Biochemist: The target is a Roadblock/LC7 family protein from Caldivirga, possibly just one domain, and the binder is a 71-residue minibinder.

Target: MEVSGLRSEINRLLQSELDDVDGIIAVALVSTNGLPLGFVQRGNLNISSVDLSLFSTLMTNVINRIRRINPDSWFINFKHRVVIINGDQYSVIIINNNDLSIIAVFENYVDINILTYRLINDLDLLSNLISGPLGK

Starting design: MKKLTKEEFKEYAKKTLYEVAQETLKEHPGALEEEIKGMVAKEVELYKGEDKRIILHNLESGNTVRIEFIN

Computed backbone of the complex, before any changes:
């Protein structure tokens, strides 16, 4: 098994988002325990994959505690948790399933509904890639 | 297991974000300190009165944190 091949495939998929959506500045993929699995960014920006991993871990902990106290009815059939942090110049979106988190930093003009669905699809593909032959 | 009223759930969500933020700052000193502090919510709203979309507002910074659950 070639771990370097898996990381290259992860980064290729993340890079396609940067290539296809002008306003995306960086995209990271992180495991549930905070391990950085992939990271791409536009140009020479000062965005750290470690910082994005920290945001993802923070929000995952918040989500998990909120889920544990709420009635069972809002747990049913929800596959994805989406966190959007709106800032002055940039926003961050974090999408989590039970295995992985994908994080994107983007400019505020980006259509958040389109971006959300693109990243959900990416997350599902990456989950299958990692749990499939390459990730055994 | 405890059932919370909607107002109790809003307070729980706000307190949870604050507590996790403080724990994160303690475990990772110096990392993103101002950014994490800026996320602390002062108001919480539930979309259409439901808890599947939670919006946490810091009214002083204008920043928002939105949490959604999607299939």
């Amino acid at each position: 098994m070639e771990v370097s091949g898996l990381r290259s495939e992860i980064n290729r998929l993340l890079q396609s988002e940067l290539d296809d959506v002008d306003g995306i500045i960086a995209v990271a993929l992180v495991s549930t325990n905070g391990l950085p699995l992939g990271f791409v960014q536009r140009g020479n920006l000062n965005i750290s994959s470690v910082d994005l991993s920290l945001f993802s871990t923070l929000m995952t902990n918040v989500i998990n505690r909120i889920r544990r106290i709420n009635p069972d009815s809002w747990f049913i059939n929800f596959k994805h948790r989406v966190v959007i942090i709106n800032g002055d110049q940039y926003s961050v979106i974090i999408i989590n399933n039970n295995d992985l988190s994908i994080i994107a930093v983007f400019e505020n003009y980006v259509d958040i509904n389109i971006l959300t669905y693109r990243l959900i699809n990416d997350l599902d593909l990456l989950s299958n890639l990692i749990s499939g032959p390459l990730g055994k | 297991m405890k059932k919370l009223t909607k107002e109790e759930f809003k307070e729980y969500a706000k307190k949870t974000l604050y507590e996790v933020a403080q724990e994160t700052l303690k475990e990772h000193p110096g990392a993103l300190e101002e950014e994490i502090k800026g996320m602390v919510a002062k108001e919480v709203e539930l979309y259409k009165g439901e808890d599947k979309r939670i919006i946490l507002h810091n009214l002083e910074s204008g920043n928002t944190v939105r949490i959604e659950f999607i299939n």

How does the binder sit?

Structural biologist: Its first two helices cover a largely hydrophobic helical face running from target L54 to I69. Its third strand, T64 to I70, pairs with the target strand spanning K79 to N86. Every structure and outcome here is computed, and none is measured.

Biochemist: What do L17A, R66Q, F69D and I70Q do together?

Structural biologist: They make a poorer predicted binder than the starting design, with no reliable pose. Binder F69 originally lies against target I63, R67, F78 and R81. Aspartate there may be costly, putting charge beside hydrophobic groups, but no edit is isolated.

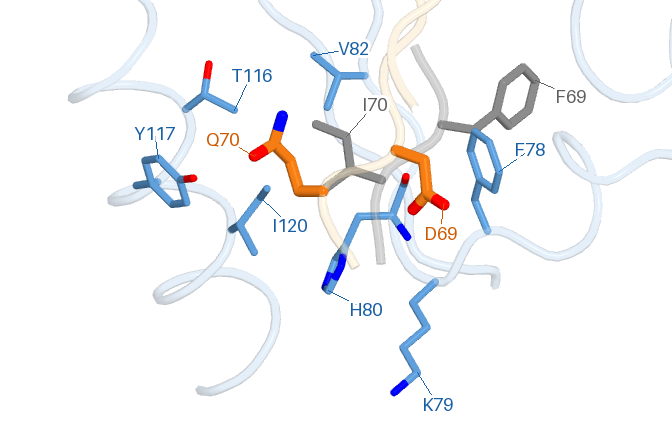
I70Q and F69D near target F78, H80, V82 and I120, with old side chains gray, new ones orange and target residues blue. Throughout, dashed lines are the polar contacts of just the one model drawn; the text goes by what most predictions agree on, which may be fewer bonds.

Biochemist: And Y47F alone, in the first strand?

Structural biologist: Predicted binding is reduced, and the binder's placement becomes uncertain. Y47 has no lasting contact with the target, so contacts don't explain why removing its hydroxyl matters.

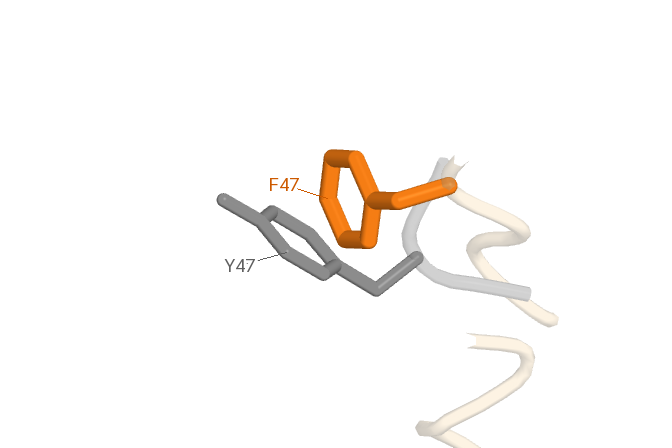
Y47F overlaid on the earlier pose, with no target residue close enough to draw.

Biochemist: How about K6E, Y12F, L32A and D51G?

Structural biologist: This candidate is predicted to destabilize the complex and has no dependable pose. Binder Y12 hydrogen-bonds to the backbone of target R65, which phenylalanine's side chain cannot do. Alanine also offers less surface than L32 does to target L54 and F55. Either could contribute.

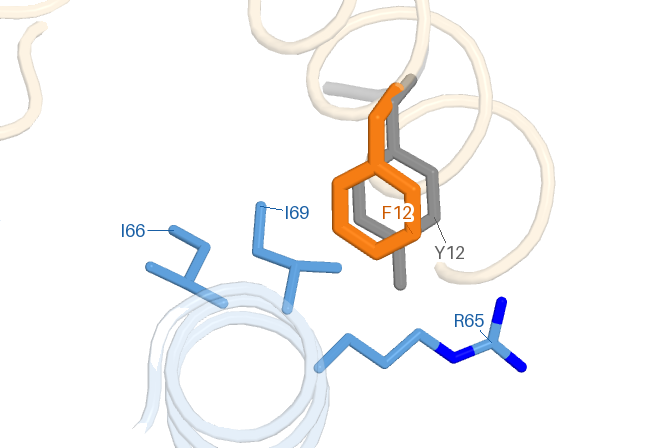
Y12F beside target R65, I66 and I69.

Biochemist: What about F9Y, M39Y, T64S and N71Q?

Structural biologist: Predicted binding is reduced, with the pose unresolved. Binder F9 rests on target I66, and M39 fits among target F55, L58 and I85. Tyrosines may be too bulky or polar for these greasy sites, though the other edits also alter contact residues.

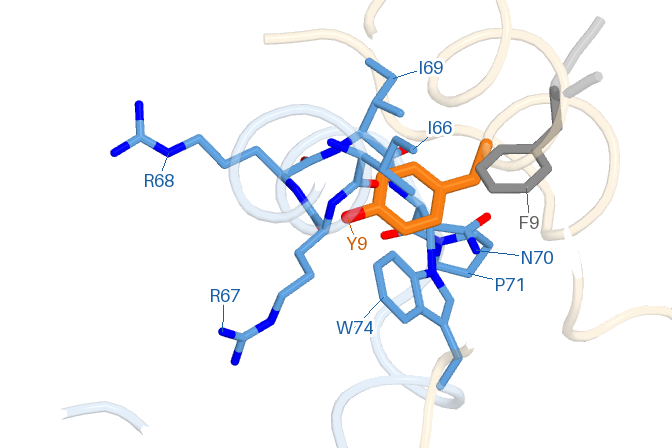
F9Y overlaid on the earlier pose, near target I66, I69 and W74.

Biochemist: Suppose the edits are K2L, Y12F, A31G and F69L?

Structural biologist: That is a poorer predicted binder, without a trustworthy placement. Binder K2 and A31 only graze the target, so I suspect the missing Y12 hydroxyl, or the missing F69 ring beside target F78.

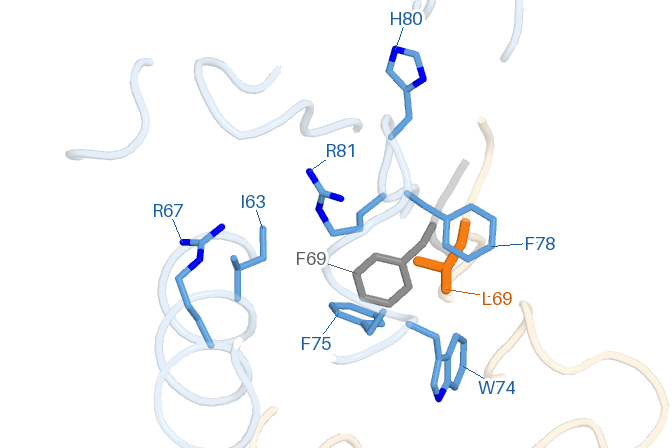
F69L among target I63, F75, F78 and R81.

Biochemist: And Y12L, A13T, V20M and R66I?

Structural biologist: They are predicted to destabilize the complex, and no clear pose emerges. Binder V20 nestles among target L58, N61, V62 and R65, where a longer methionine might crowd. Leucine also cannot supply Y12's hydrogen bond.

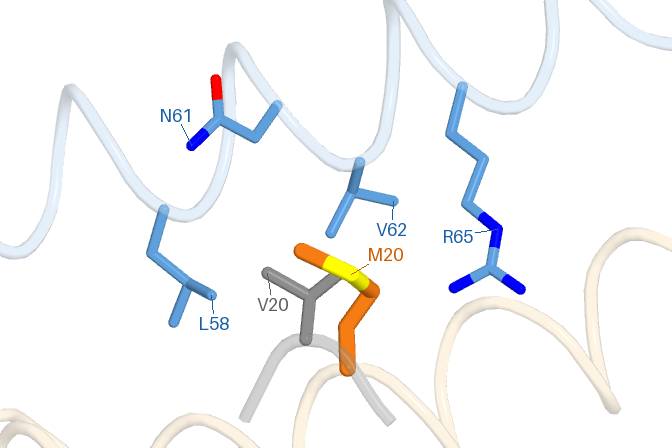
V20M against target L58, N61, V62 and R65.

Biochemist: What does I70V do by itself?

Structural biologist: Predicted binding is reduced, and the docking is uncertain. Binder I70 makes backbone hydrogen bonds with target K79 and H80 and touches V82 and I120. Valine is only one carbon smaller and suits strands, so the cause is unclear.

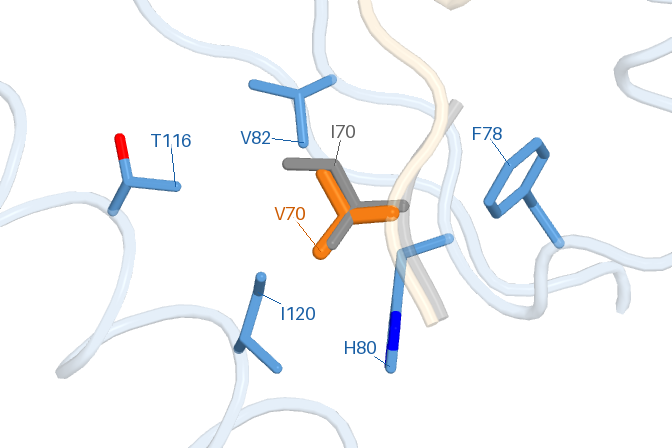
I70V near target H80, V82 and I120.

Biochemist: And I70M?

Structural biologist: It is also a poorer predicted binder with no settled pose. Methionine stays hydrophobic but lacks the branching near the backbone that favors a strand, which might weaken pairing with target K79 and H80.

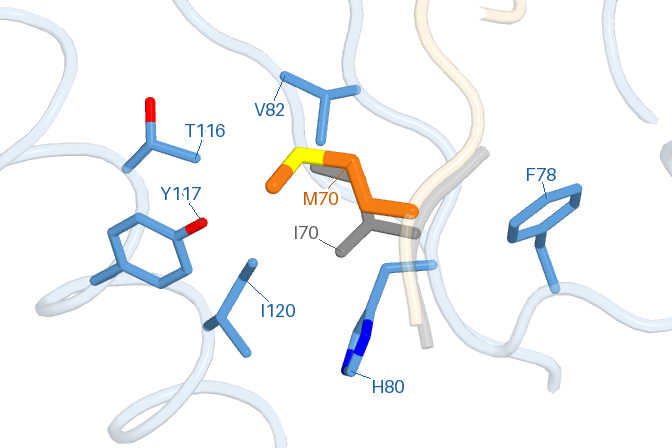
I70M near target H80, V82 and I120.

Biochemist: What happens with L17R, T24V, D51F and I70H?

Structural biologist: Predicted binding is reduced, and the placement is unreliable. Binder L17 just brushes target L58, M59 and V62, an awkward neighborhood for arginine's charge. Histidine likewise brings polarity toward target V82 and I120. Their effects can't be separated.

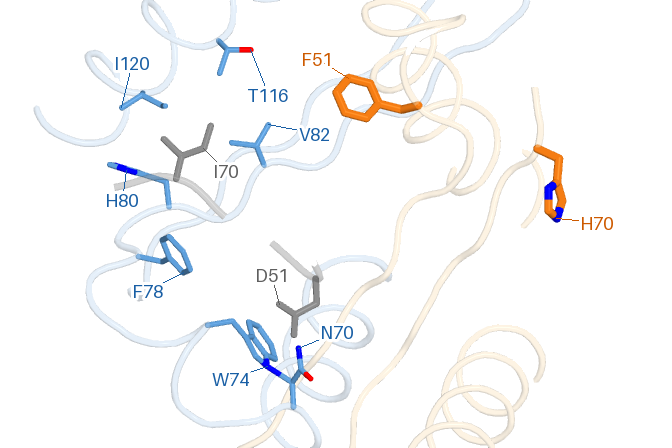
D51F and I70H overlaid on the earlier pose, near target W74, H80 and V82.

Biochemist: How do K6E, Y47F, N58H and I70V fare?

Structural biologist: Predicted binding is greatly improved, and this becomes the best design so far. The contacts hardly explain it. Binder positions 6 and 58 have no lasting target contact before or after, F47 only skims target W74, and V70 keeps isoleucine's partners. Binder L32 even loses target L54. Since Y47F and I70V each fare worse alone, context evidently matters, but no single edit earns the credit. All four carry forward.

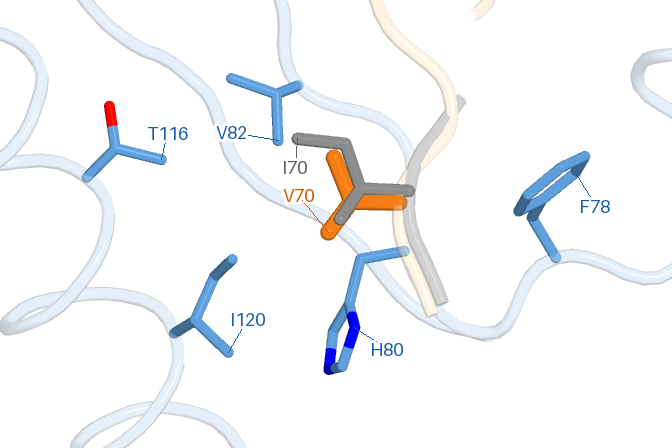
I70V beside target F78, H80, V82 and I120.

Biochemist: On that background, what about K2E, E23N, K48L and R53N?

Structural biologist: The candidate is a much poorer predicted binder, lacking a credible pose. Binder E23 forms a salt bridge with target R65, which neutral asparagine cannot keep. That is a plausible cost, though K48 and R53, both near target W74, change too.

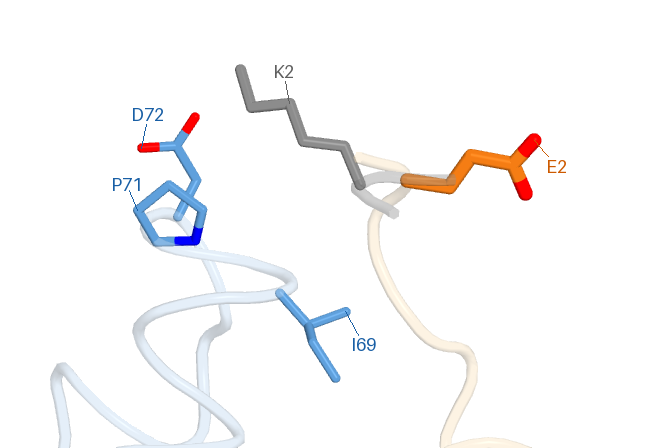
K2E near target I69, P71 and D72.

Biochemist: And K2H, E23Y, L32Y and N63T?

Structural biologist: These are predicted to destabilize the complex severely, leaving its arrangement in doubt. Again the charge that pairs with target R65 is gone, and tyrosine may not fit where binder L32 meets target D51 and F55.

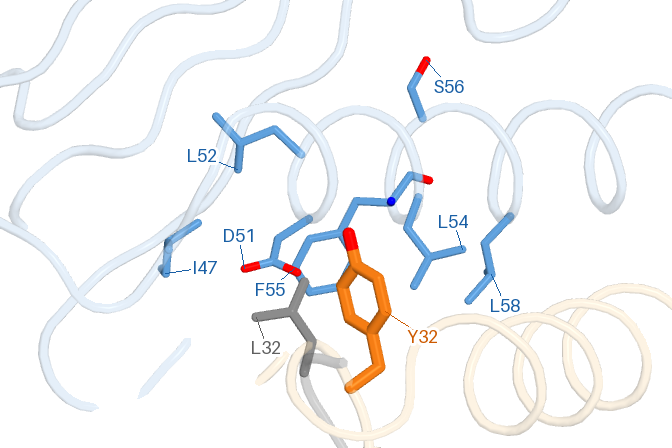
L32Y overlaid on the earlier pose, near target D51, L54 and F55.

Biochemist: What does T64P do?

Structural biologist: Predicted binding is sharply reduced, with no firm pose. Binder T64 hydrogen-bonds to target N86, both backbone to backbone and through a side chain. Proline has neither a backbone NH nor a hydroxyl and distorts strands, so it probably disrupts this end of the pairing.

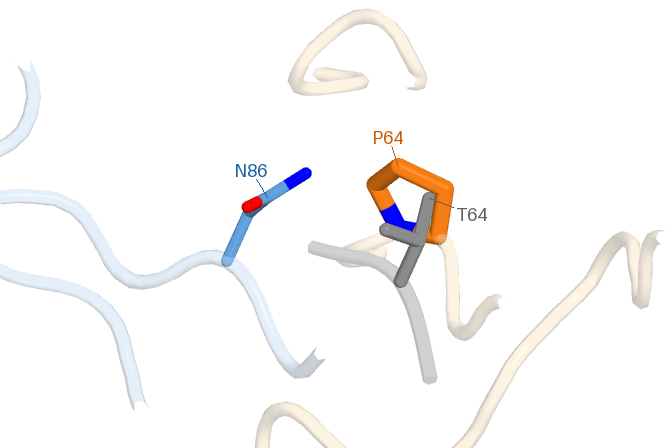
T64P opposite target N86.

Biochemist: How about F9H, L32I, K52Q and F69M?

Structural biologist: They give a far poorer predicted binder that can't be placed reliably. In the best design so far, binder F9 touches target I66 and F75, while F69 touches target F75, F78 and R81. Polar histidine and flexible methionine may suit this aromatic patch less well, although neither edit is isolated.

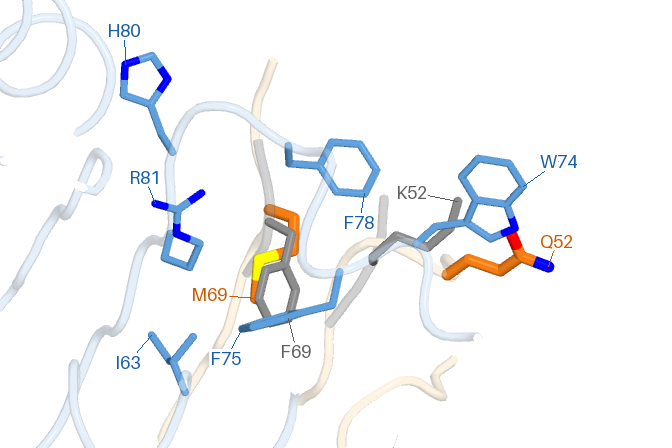
F69M and K52Q near target W74, F75, F78 and R81.

Biochemist: And M39A alone?

Structural biologist: It is predicted to destabilize the complex strongly, and the pose becomes uncertain. Binder M39 bridges the target's helix, at F55 and L58, and its strand, at I85. Alanine probably leaves a hollow between them.

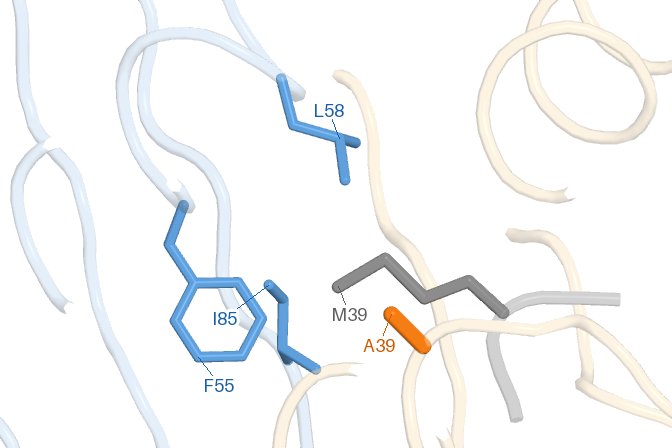
M39A overlaid on the earlier pose, facing target F55, L58 and I85.

Biochemist: What about V20K, T24V, I36S and K48S?

Structural biologist: Predicted binding is greatly reduced, without a convincing pose. Binder V20, T24 and I36 all lean on target L58. Lysine at 20 and serine at 36 would bring charge and polarity to that hydrophobic spot, a likely penalty.

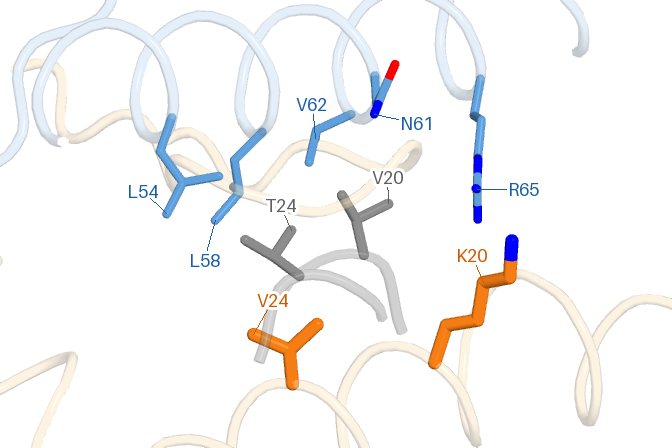
V20K and T24V overlaid on the earlier pose, near target L54, L58, V62 and R65.

Biochemist: What does K48E do?

Structural biologist: It yields a much better predicted binder and carries forward into the best design so far. Binder K48 lies against target W74, whereas glutamate scarcely reaches it. Binder R53 takes over from K52 against target W74 and F78, and I55 gains target I66, although T64 keeps only its backbone bond to target N86. The benefit may therefore be indirect, with neighbors settling better around the target's aromatic loop.

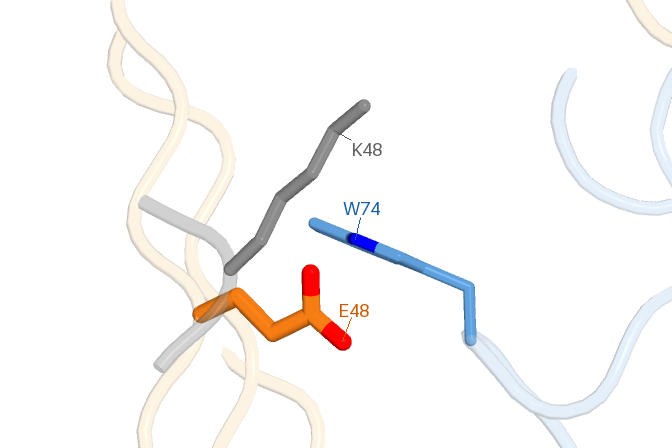
K48E beside target W74.

Biochemist: With that in place, what about N71D?

Structural biologist: Predicted binding is greatly reduced. Binder D71 keeps asparagine's contact with target F78 and its backbone bond to H80, but loses the hydrogen bond to the target K79 backbone, probably because aspartate lacks the amide donor. The recently gained R53 and I55 contacts also go, while K52 returns to target W74 and F78.

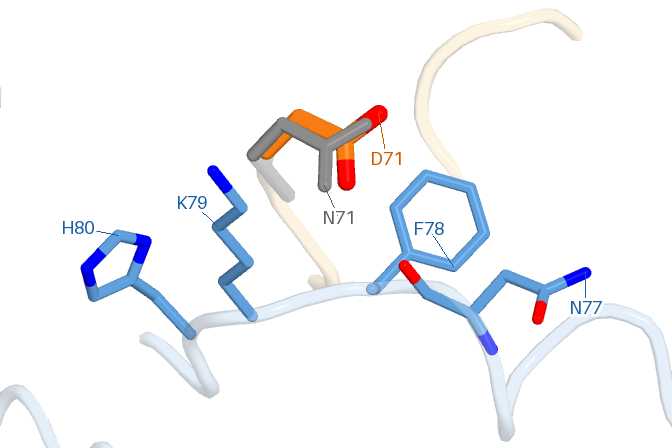
N71D near target F78, K79 and H80.

Biochemist: And F69I?

Structural biologist: That edit is predicted to destabilize the complex greatly. Binder F69 spans target I63, W74, F75, F78 and R81, while isoleucine retains only F75 and F78. Binder F9 and L46 gain target W74, but R53 loses it and M39 loses target I85. The broad ring seems to fill this pocket as a smaller, branched side chain cannot.

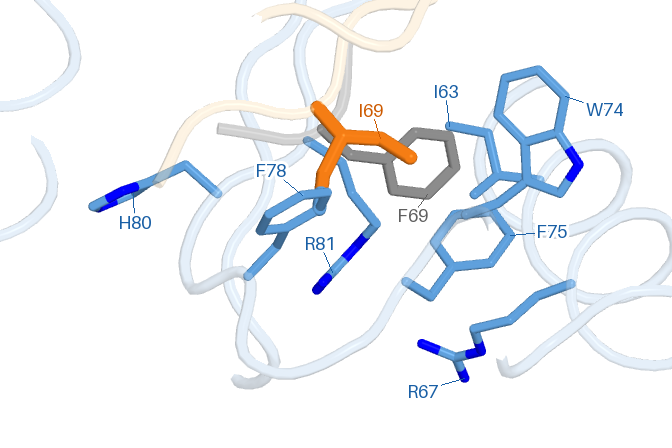
F69I among target I63, W74, F75, F78 and R81.

Biochemist: Which design is best overall?

Structural biologist: The one carrying K6E, Y47F, K48E, N58H and I70V. It is a far better predicted binder than the start, with a confidently modelled interface.

Final design: MKKLTEEEFKEYAKKTLYEVAQETLKEHPGALEEEIKGMVAKEVELFEGEDKRIILHHLESGNTVRIEFVN

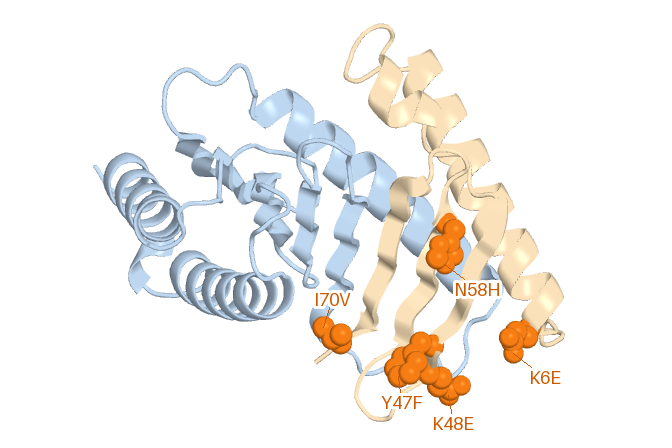
The final complex, with the target pale blue, the binder pale orange and side chains that differ from the start as orange spheres.

Biochemist: So what does this target want from a binder?

Structural biologist: The predictions favor an unbroken strand from binder 64 to 70, paired with the target's sheet. Single edits support phenylalanine at 69 for the aromatic pocket, methionine at 39 between helix and strand, and asparagine at 71 to donate a hydrogen bond. They also favor glutamate over lysine at 48, with binder R53 lying against target W74 and F78.

Along the target's helical face, they favor hydrophobic binder residues at 9, 20, 32 and 36, with Y12 and E23 securing target R65, though that evidence comes from contacts and combined edits. They argue against proline in the pairing strand, shrinking M39 or F69, aspartate at 71 and, more tentatively, charge near target L58. Valine at 70 and phenylalanine at 47 are supported only in combination with other edits.